The target is UPF0122 protein EDD62_0478 from Abyssicoccus albus.

Target sequence: MSQSIEDIIYINELIDMYNPFLSEKQQKYLDLYYAKDYSLTEISELYHISKQAVSNNLSRTIQQLEEYEQTTQWLQKKLDIQKQLHSIQRQIEKIYSDSTESHHTLKEKDELKESIDDLLNIVNTL

Starting minibinder sequence: LNFFSKRQIKGAELIYDNIIKEAEEEDDDDDDDDDDSIFGRVKRVARKEGKEAAIRLILTYMAQNL

This is the structural model for those sequences.
Amino acid sequence: MSQSIEDIIYINELIDMYNPFLSEKQQKYLDLYYAKDYSLTEISELYHISKQAVSNNLSRTIQQLEEYEQTTQWLQKKLDIQKQLHSIQRQIEKIYSDSTESHHTLKEKDELKESIDDLLNIVNTL
Amino acid sequence: LNFFSKRQIKGAELIYDNIIKEAEEEDDDDDDDDDDSIFGRVKRVARKEGKEAAIRLILTYMAQNL
Repeated sequence: MSQSIEDIIYINELIDMYNPFLSEKQQKYLDLYYAKDYSLTEISELYHISKQAVSNNLSRTIQQLEEYEQTTQWLQKKLDIQKQLHSIQRQIEKIYSDSTESHHTLKEKDELKESIDDLLNIVNTL
Repeated sequence: LNFFSKRQIKGAELIYDNIIKEAEEEDDDDDDDDDDSIFGRVKRVARKEGKEAAIRLILTYMAQNL
């Protein structure tokens, strides 16, 4: 298997974003292979088709997901927003760390961090 | 369609084309006619109301879930 862990993580992010636009058959093969860790052999035996047919279906489906992302950039937009929110969180933490506690209480810092975490959760559930 | 970027419209067209292609290549599973998924709804709207209506459905779903 030549796929890297980063490639598998990215593929799962594509699946999470675009899965609703796939047929039930496409979704099931992706779920078995990427979510449930079935081998090509196990899937081929379950559906009574060749391993090559399973591999071809998975490859075509992944290519469709990649084309969707290349065209729409939906996943990249979500990741960019998350990156900006994390950057803002780090900047806030740095301000409190560089300032004495005279400007802000620990309670106010915790409340702001909770608000950023809530926004990140909203973005992640889009 | 005036509310969507060119990139979103092109994406919806690509998604539409692939949904129709997959429905035909998977032997038109007619048992999915009551399928409430976006895939099933797009297929049914395309058949009953045409391509433009199906693309609008995809774009609306994108806007609500992006």

All structures and outcomes described here are computed predictions, and none has been measured in an experiment.

## Step 1: N18L and I38S

With N18L and I38S, the binder scores far below the starting design, which remains the running best. In that design, binder Asn18 lies against target Gln64 and Tyr68 and hydrogen-bonds to the tyrosine, while binder Ile38 covers target Pro20 and Phe21. A leucine side chain cannot make that bond, and serine offers little nonpolar surface. Either loss could matter, but the variant cannot be placed reliably on the target, so its contacts are unknown.

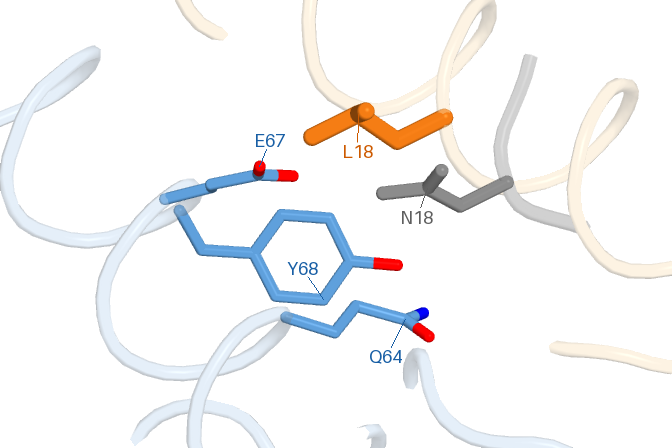
N18L, with the old side chain in gray, the new one in orange and target Gln64, Glu67 and Tyr68 in blue. In every panel, a dashed line is a polar contact in that particular model; the text goes by what most predictions agree on, which may be fewer bonds.

## Step 2: K10V and F39M

Predicted binding is much weaker with K10V and F39M, and neither is kept. Binder Val10 touches target Thr71, as the lysine does. Binder Phe39 spans target Phe21, Leu22 and Ser23, but methionine misses the serine. Binder Glu22 also loses its hydrogen bond to target Gln26 and its salt bridge to target Arg60. The flat ring may help seat this whole region, although the two replacements cannot be separated.

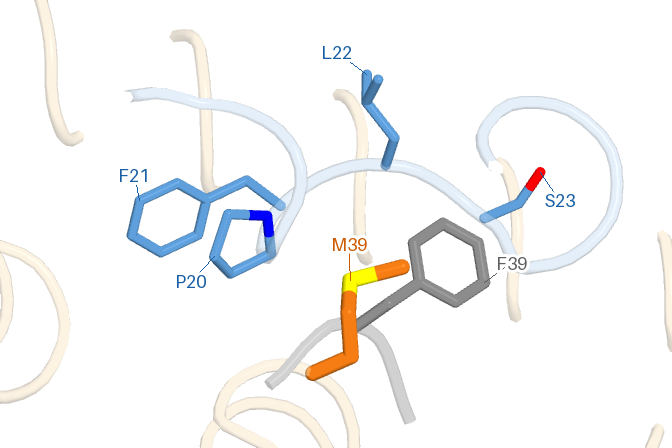
F39M beside target Pro20, Phe21, Leu22 and Ser23.

## Step 3: R7E and F39V

The calculation disfavors R7E with F39V, so the running best stands. Binder Arg7 hydrogen-bonds to the target backbone at Gln70 and Thr71. Glutamate cannot donate such bonds and only grazes target Thr71 and Thr72. The small binder Val39 reaches only target Phe21, and binder Glu22 again loses its partners. Both replacements plausibly contribute.

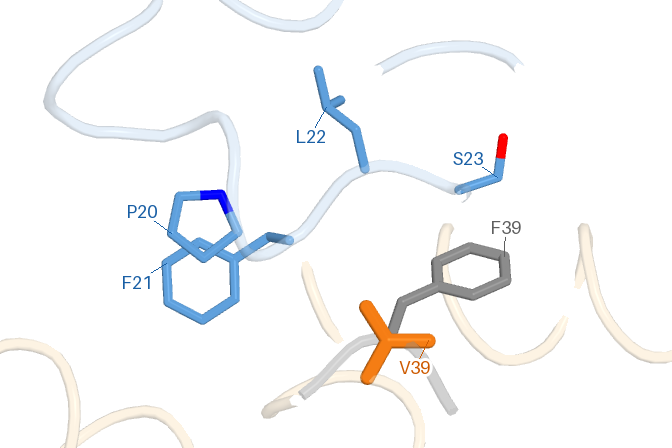
F39V with target residues Pro20 through Ser23.

## Step 4: D32T and I38M

The design carrying D32T and I38M is predicted to bind more tightly and becomes the running best. Binder position 32 lies in a loop and has no lasting target contact with either side chain. In the binder's second helix, Met38 keeps the isoleucine's contacts with target Pro20 and Phe21, and its backbone now hydrogen-bonds to that of Pro20. Binder Leu66 also reaches target Ile81. A flexible, unbranched side chain may let the helix settle closer, making I38M the likelier cause, though it is not tested alone.

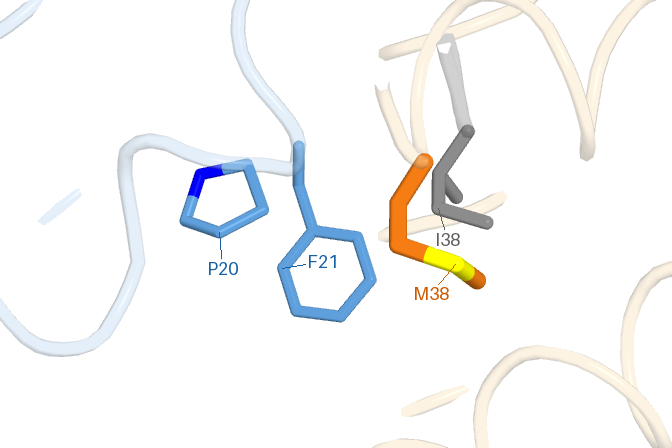
I38M next to target Pro20 and Phe21.

## Step 5: F39W and M62V

F39W and M62V leave predicted binding about the same and are not carried forward. Binder Trp39 keeps target Leu22 and Ser23 but gives up Phe21. In the third helix, binder Val62 still meets target Phe21 and Trp74, without the backbone hydrogen bond that Met62 makes to the tryptophan. Binder Ile15 gains contact with target Trp74 as binder Leu66 leaves target Ile81, so gains and losses may roughly cancel.

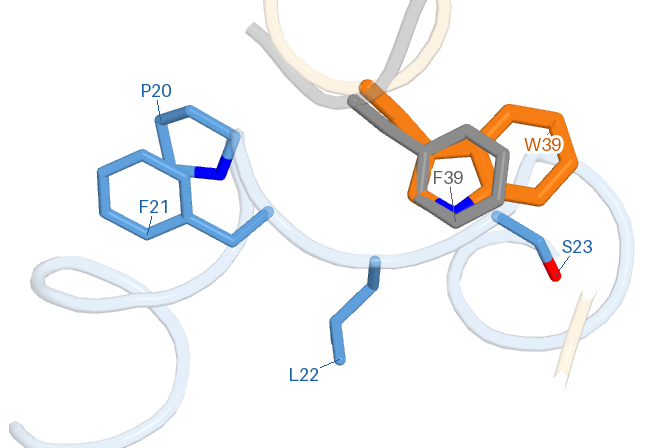
F39W alongside target Pro20, Phe21, Leu22 and Ser23.

## Step 6: I19L and F39Y

The I19L and F39Y variant scores about level with the running best, which stays in place. Binder Leu19 rests on target Phe21 just as isoleucine does. Binder Tyr39 preserves the phenylalanine's contacts with target Phe21, Leu22 and Ser23, along with the backbone hydrogen bond to target Pro20. Similar chemistry and unchanged contacts fit the neutral result.

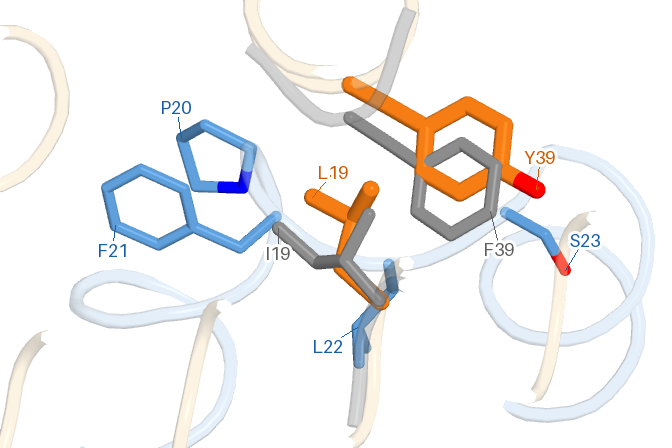
F39Y and I19L around target Pro20 through Ser23.

## Step 7: Y61L and M62W

Together, Y61L and M62W are strongly disfavored by the calculation, and both are dropped. Binder Tyr61 lies over target Pro20 and Phe21, whereas leucine finds no stable contact. Binder Trp62 adds target Met17 and Tyr18 to its neighbors, yet binder Arg7, Ile19 and Leu66 each lose an interaction. The missing ring may leave a gap, or the bulky tryptophan may push other residues away. More contact at one position need not improve the whole interface.

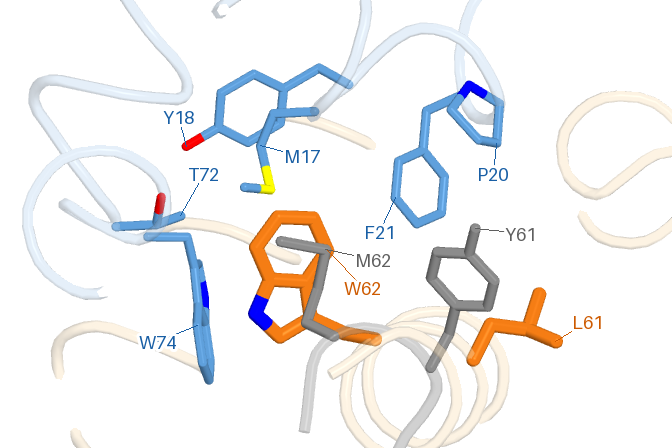
M62W and Y61L among target Met17, Tyr18, Pro20, Phe21 and Trp74.

## Step 8: F39D and N65M

With F39D and N65M, the binder is predicted to bind far more weakly, so the pair is discarded. Binder Asn65 only skims target Leu126, while methionine settles against it and target Met17. Binder Asp39, however, loses target Phe21 and Ser23, and the salt bridge from binder Glu22 to target Arg60 disappears. A short, charged side chain beside a nonpolar patch is the more likely problem, since shielding a charge from water is costly.

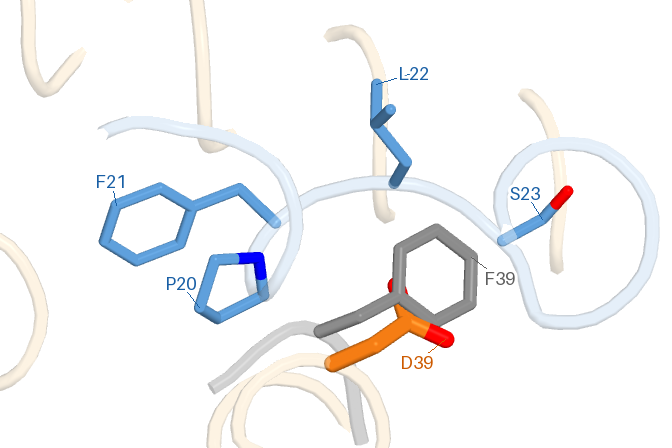
F39D near target Pro20, Phe21, Leu22 and Ser23.

## Step 9: M62K and A63T

M62K with A63T scores below the running best and is set aside. Binder Lys62 stays on target Trp74 and hydrogen-bonds to the backbone of target Leu126, but loses the methionine's contact with target Phe21. Binder Thr63 lacks even the alanine's faint contact with target Trp74. The new polar bond probably does not repay the lost nonpolar contact.

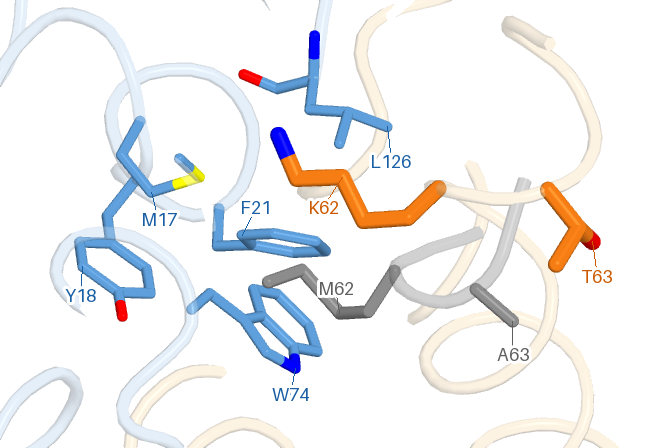
M62K and A63T with target Met17, Phe21, Trp74 and Leu126.

## Step 10: E26K and M38F

After E26K and M38F, predicted binding is weaker, and the running best is unchanged. Binder loop position 26 only brushes target Lys25 in either form, though lysine brings a like charge near it. Binder Phe38 still covers target Pro20 and Phe21 but loses the backbone hydrogen bond, and binder Phe39 comes off target Phe21. A rigid ring at binder position 38 may crowd its neighbor.

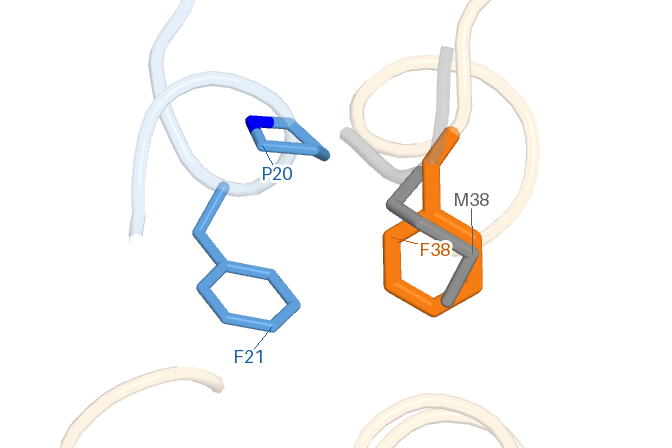
M38F beside target Pro20 and Phe21.

## Step 11: Q8S and Y61F

The calculation favors Q8S with Y61F, and both join the running best. In the first helix, binder Ser8 keeps the glutamine's contact with target Trp74 and adds a hydrogen bond to it. Binder Phe61 covers target Pro20 and Phe21 as tyrosine does, but without a hydroxyl, which may suit this nonpolar surface. Either replacement, or both, could account for the gain.

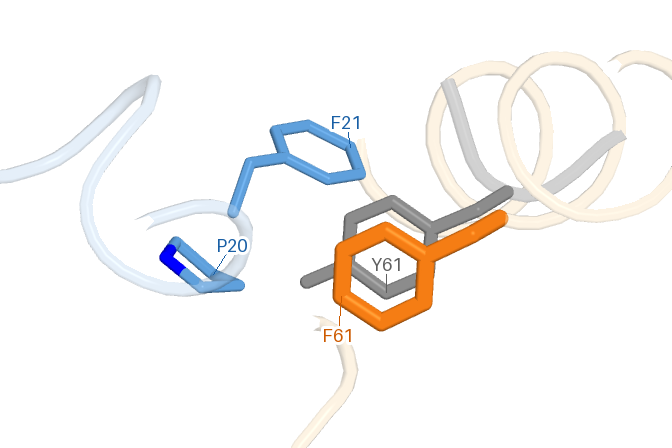
Y61F with target Pro20 and Phe21.

## Step 12: G11E and E26L

The G11E and E26L variant scores far below the running best and is not kept. Binder Gly11 lightly touches target Thr71 and Thr72. Glutamate there forms a hydrogen bond to target Trp74 and a salt bridge to target Lys77, but the binder shifts. Its Arg7 loses the bonds to the target backbone and ends up near the like charge of Lys77. Binder Leu26 also lacks the glutamate's hydrogen bond to target Ser23. The shift suggests that the original fit leaves little room for a large side chain at binder position 11.

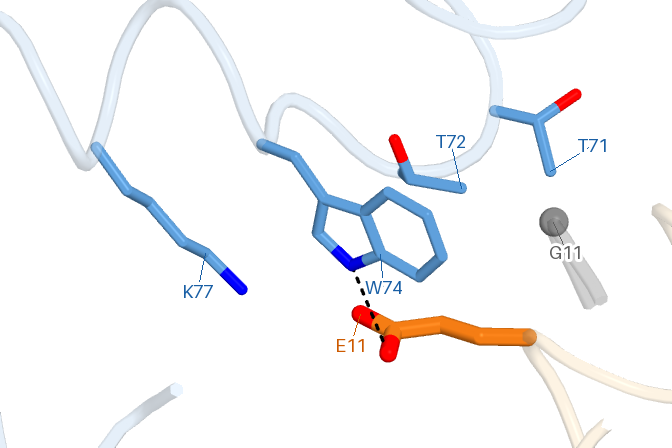
G11E among target Thr71, Thr72, Trp74 and Lys77.

## Step 13: E13R and E22Q

Predicted binding is essentially unchanged by E13R and E22Q, and neither is adopted. Binder position 13 has no persistent target contact before or after. Binder Gln22 gives up the glutamate's salt bridge to target Arg60 but hydrogen-bonds to target Gln26. One polar interaction appears able to stand in for another here.

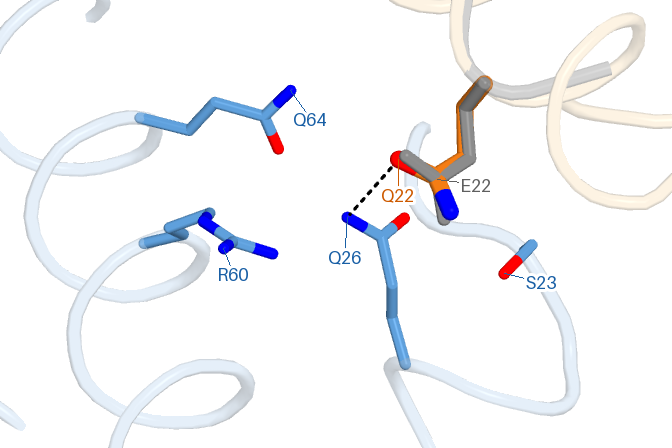
E22Q near target Ser23, Gln26, Arg60 and Gln64.

## Step 14: E22Q and F39E

When E22Q is paired with F39E, the design is predicted to bind more weakly and is dropped. Binder Gln22 trades the salt bridge for hydrogen bonds to target Gln26 and Gln64, and binder Glu39 keeps all the phenylalanine's partners, so contacts alone do not explain the decline. Because E22Q is tolerated in step 13, suspicion falls on F39E, which puts a charge against target Phe21 and Leu22.

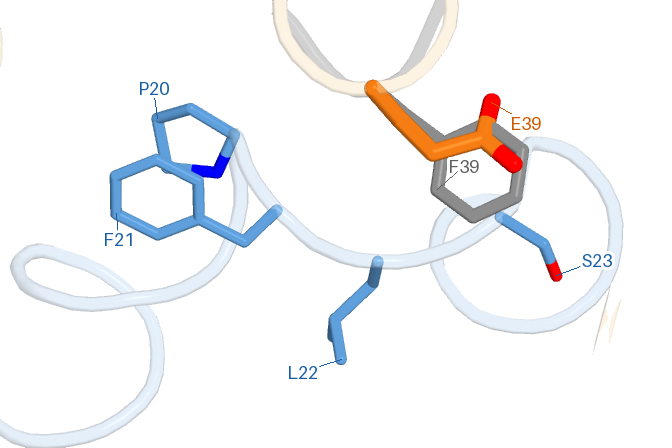
F39E alongside target Pro20 through Ser23.

## Step 15: L14E and L66K

L14E and L66K are disfavored by the calculation, leaving the running best as it is. Binder Leu14 lies against target Glu67 and Tyr68. Glutamate keeps the tyrosine and hydrogen-bonds to target Thr71 but leaves Glu67, perhaps through charge repulsion. At the binder's C-terminus, Leu66 rests on target Trp74 and Leu126, whereas lysine only grazes target Met17 and Lys78. Both replacements exchange a nonpolar side chain for a charged one, and either could be responsible.

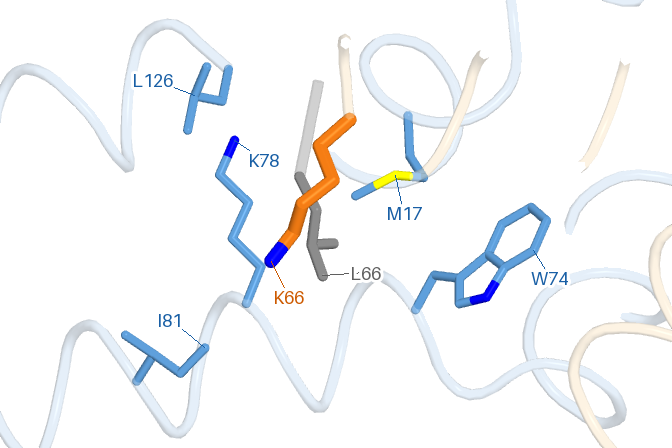
L66K with target Met17, Trp74, Lys78, Ile81 and Leu126.

## Step 16: R7K and F39Y

The calculation finds little difference with R7K and F39Y, so the running best holds. Binder Tyr39 again reproduces the phenylalanine's contacts. Binder Lys7 loses the arginine's hydrogen bonds to the target backbone and only skims target Thr71 through Gln73, while binder Glu26 loses its bond to target Ser23. These bonds therefore seem to contribute less than the structure might suggest.

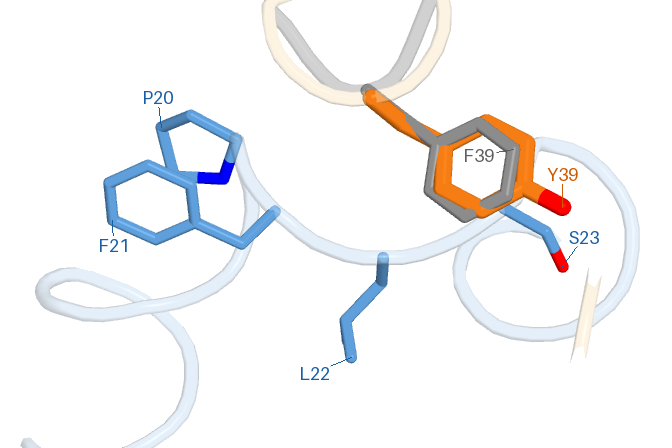
F39Y next to target Pro20, Phe21, Leu22 and Ser23.

## Step 17: S8Q and E22N

Predicted binding is weaker with S8Q and E22N, and neither is retained. Restoring binder Gln8 removes the serine's hydrogen bond and contact with target Trp74, leaving only a glancing touch on target Lys77. The shorter binder Asn22 hydrogen-bonds to target Gln26 and Gln64 but has no salt bridge to target Arg60. The result fits a useful role for binder Ser8, although E22N could also explain it.

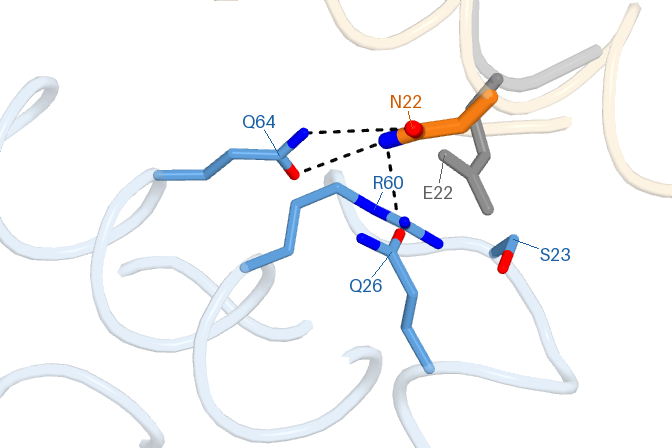
E22N beside target Ser23, Gln26, Arg60 and Gln64.

## The final design

The overall best is the design from step 11, which carries Q8S, D32T, I38M and Y61F. It is predicted to bind more tightly than the starting design, and its interface is modelled with confidence.

Final sequence: LNFFSKRSIKGAELIYDNIIKEAEEEDDDDDTDDDDSMFGRVKRVARKEGKEAAIRLILTFMAQNL

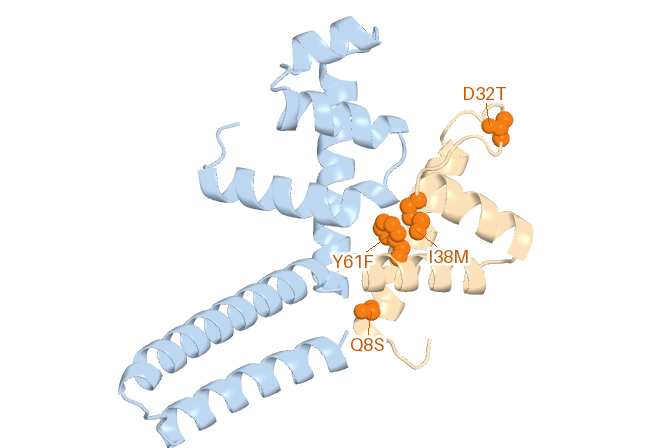
The whole final complex, with the target in pale blue, the binder in pale orange and the side chains changed by Q8S, D32T, I38M and Y61F as orange spheres.

## What the predictions favor against this target

The predictions favor nonpolar cover for target Pro20 and Phe21. Binder Met38, Phe39 and Phe61 gather there, and binder Ile15, Ile19, Ile58 and Met62 also meet target Phe21. Because replacements come in pairs, the preferences of single positions are inferences. The best supported is an aromatic ring at binder position 39: designs with tyrosine or tryptophan hold level, while those with methionine, valine, aspartate or glutamate all score lower. Elsewhere on the binder, flexible methionine appears to suit position 38, an aromatic ring position 61, and a nonpolar side chain of modest size position 62.

Around this core, the favored binder keeps Leu14 against target Tyr68 and Leu66 against target Trp74. Its Ser8 hydrogen-bonds to that tryptophan and its Asn18 to that tyrosine. Binder position 22, facing target Gln26 and Arg60, accepts glutamate or glutamine, and binder position 7 accepts arginine or lysine.

The predictions argue against charges at binder positions 14, 39, 62 and 66, bulky rings at 38 and 62, serine at 38, and glutamate in place of Gly11. A new hydrogen bond or salt bridge appears to be of little help when it comes at the cost of nonpolar cover or moves the binder out of its fit.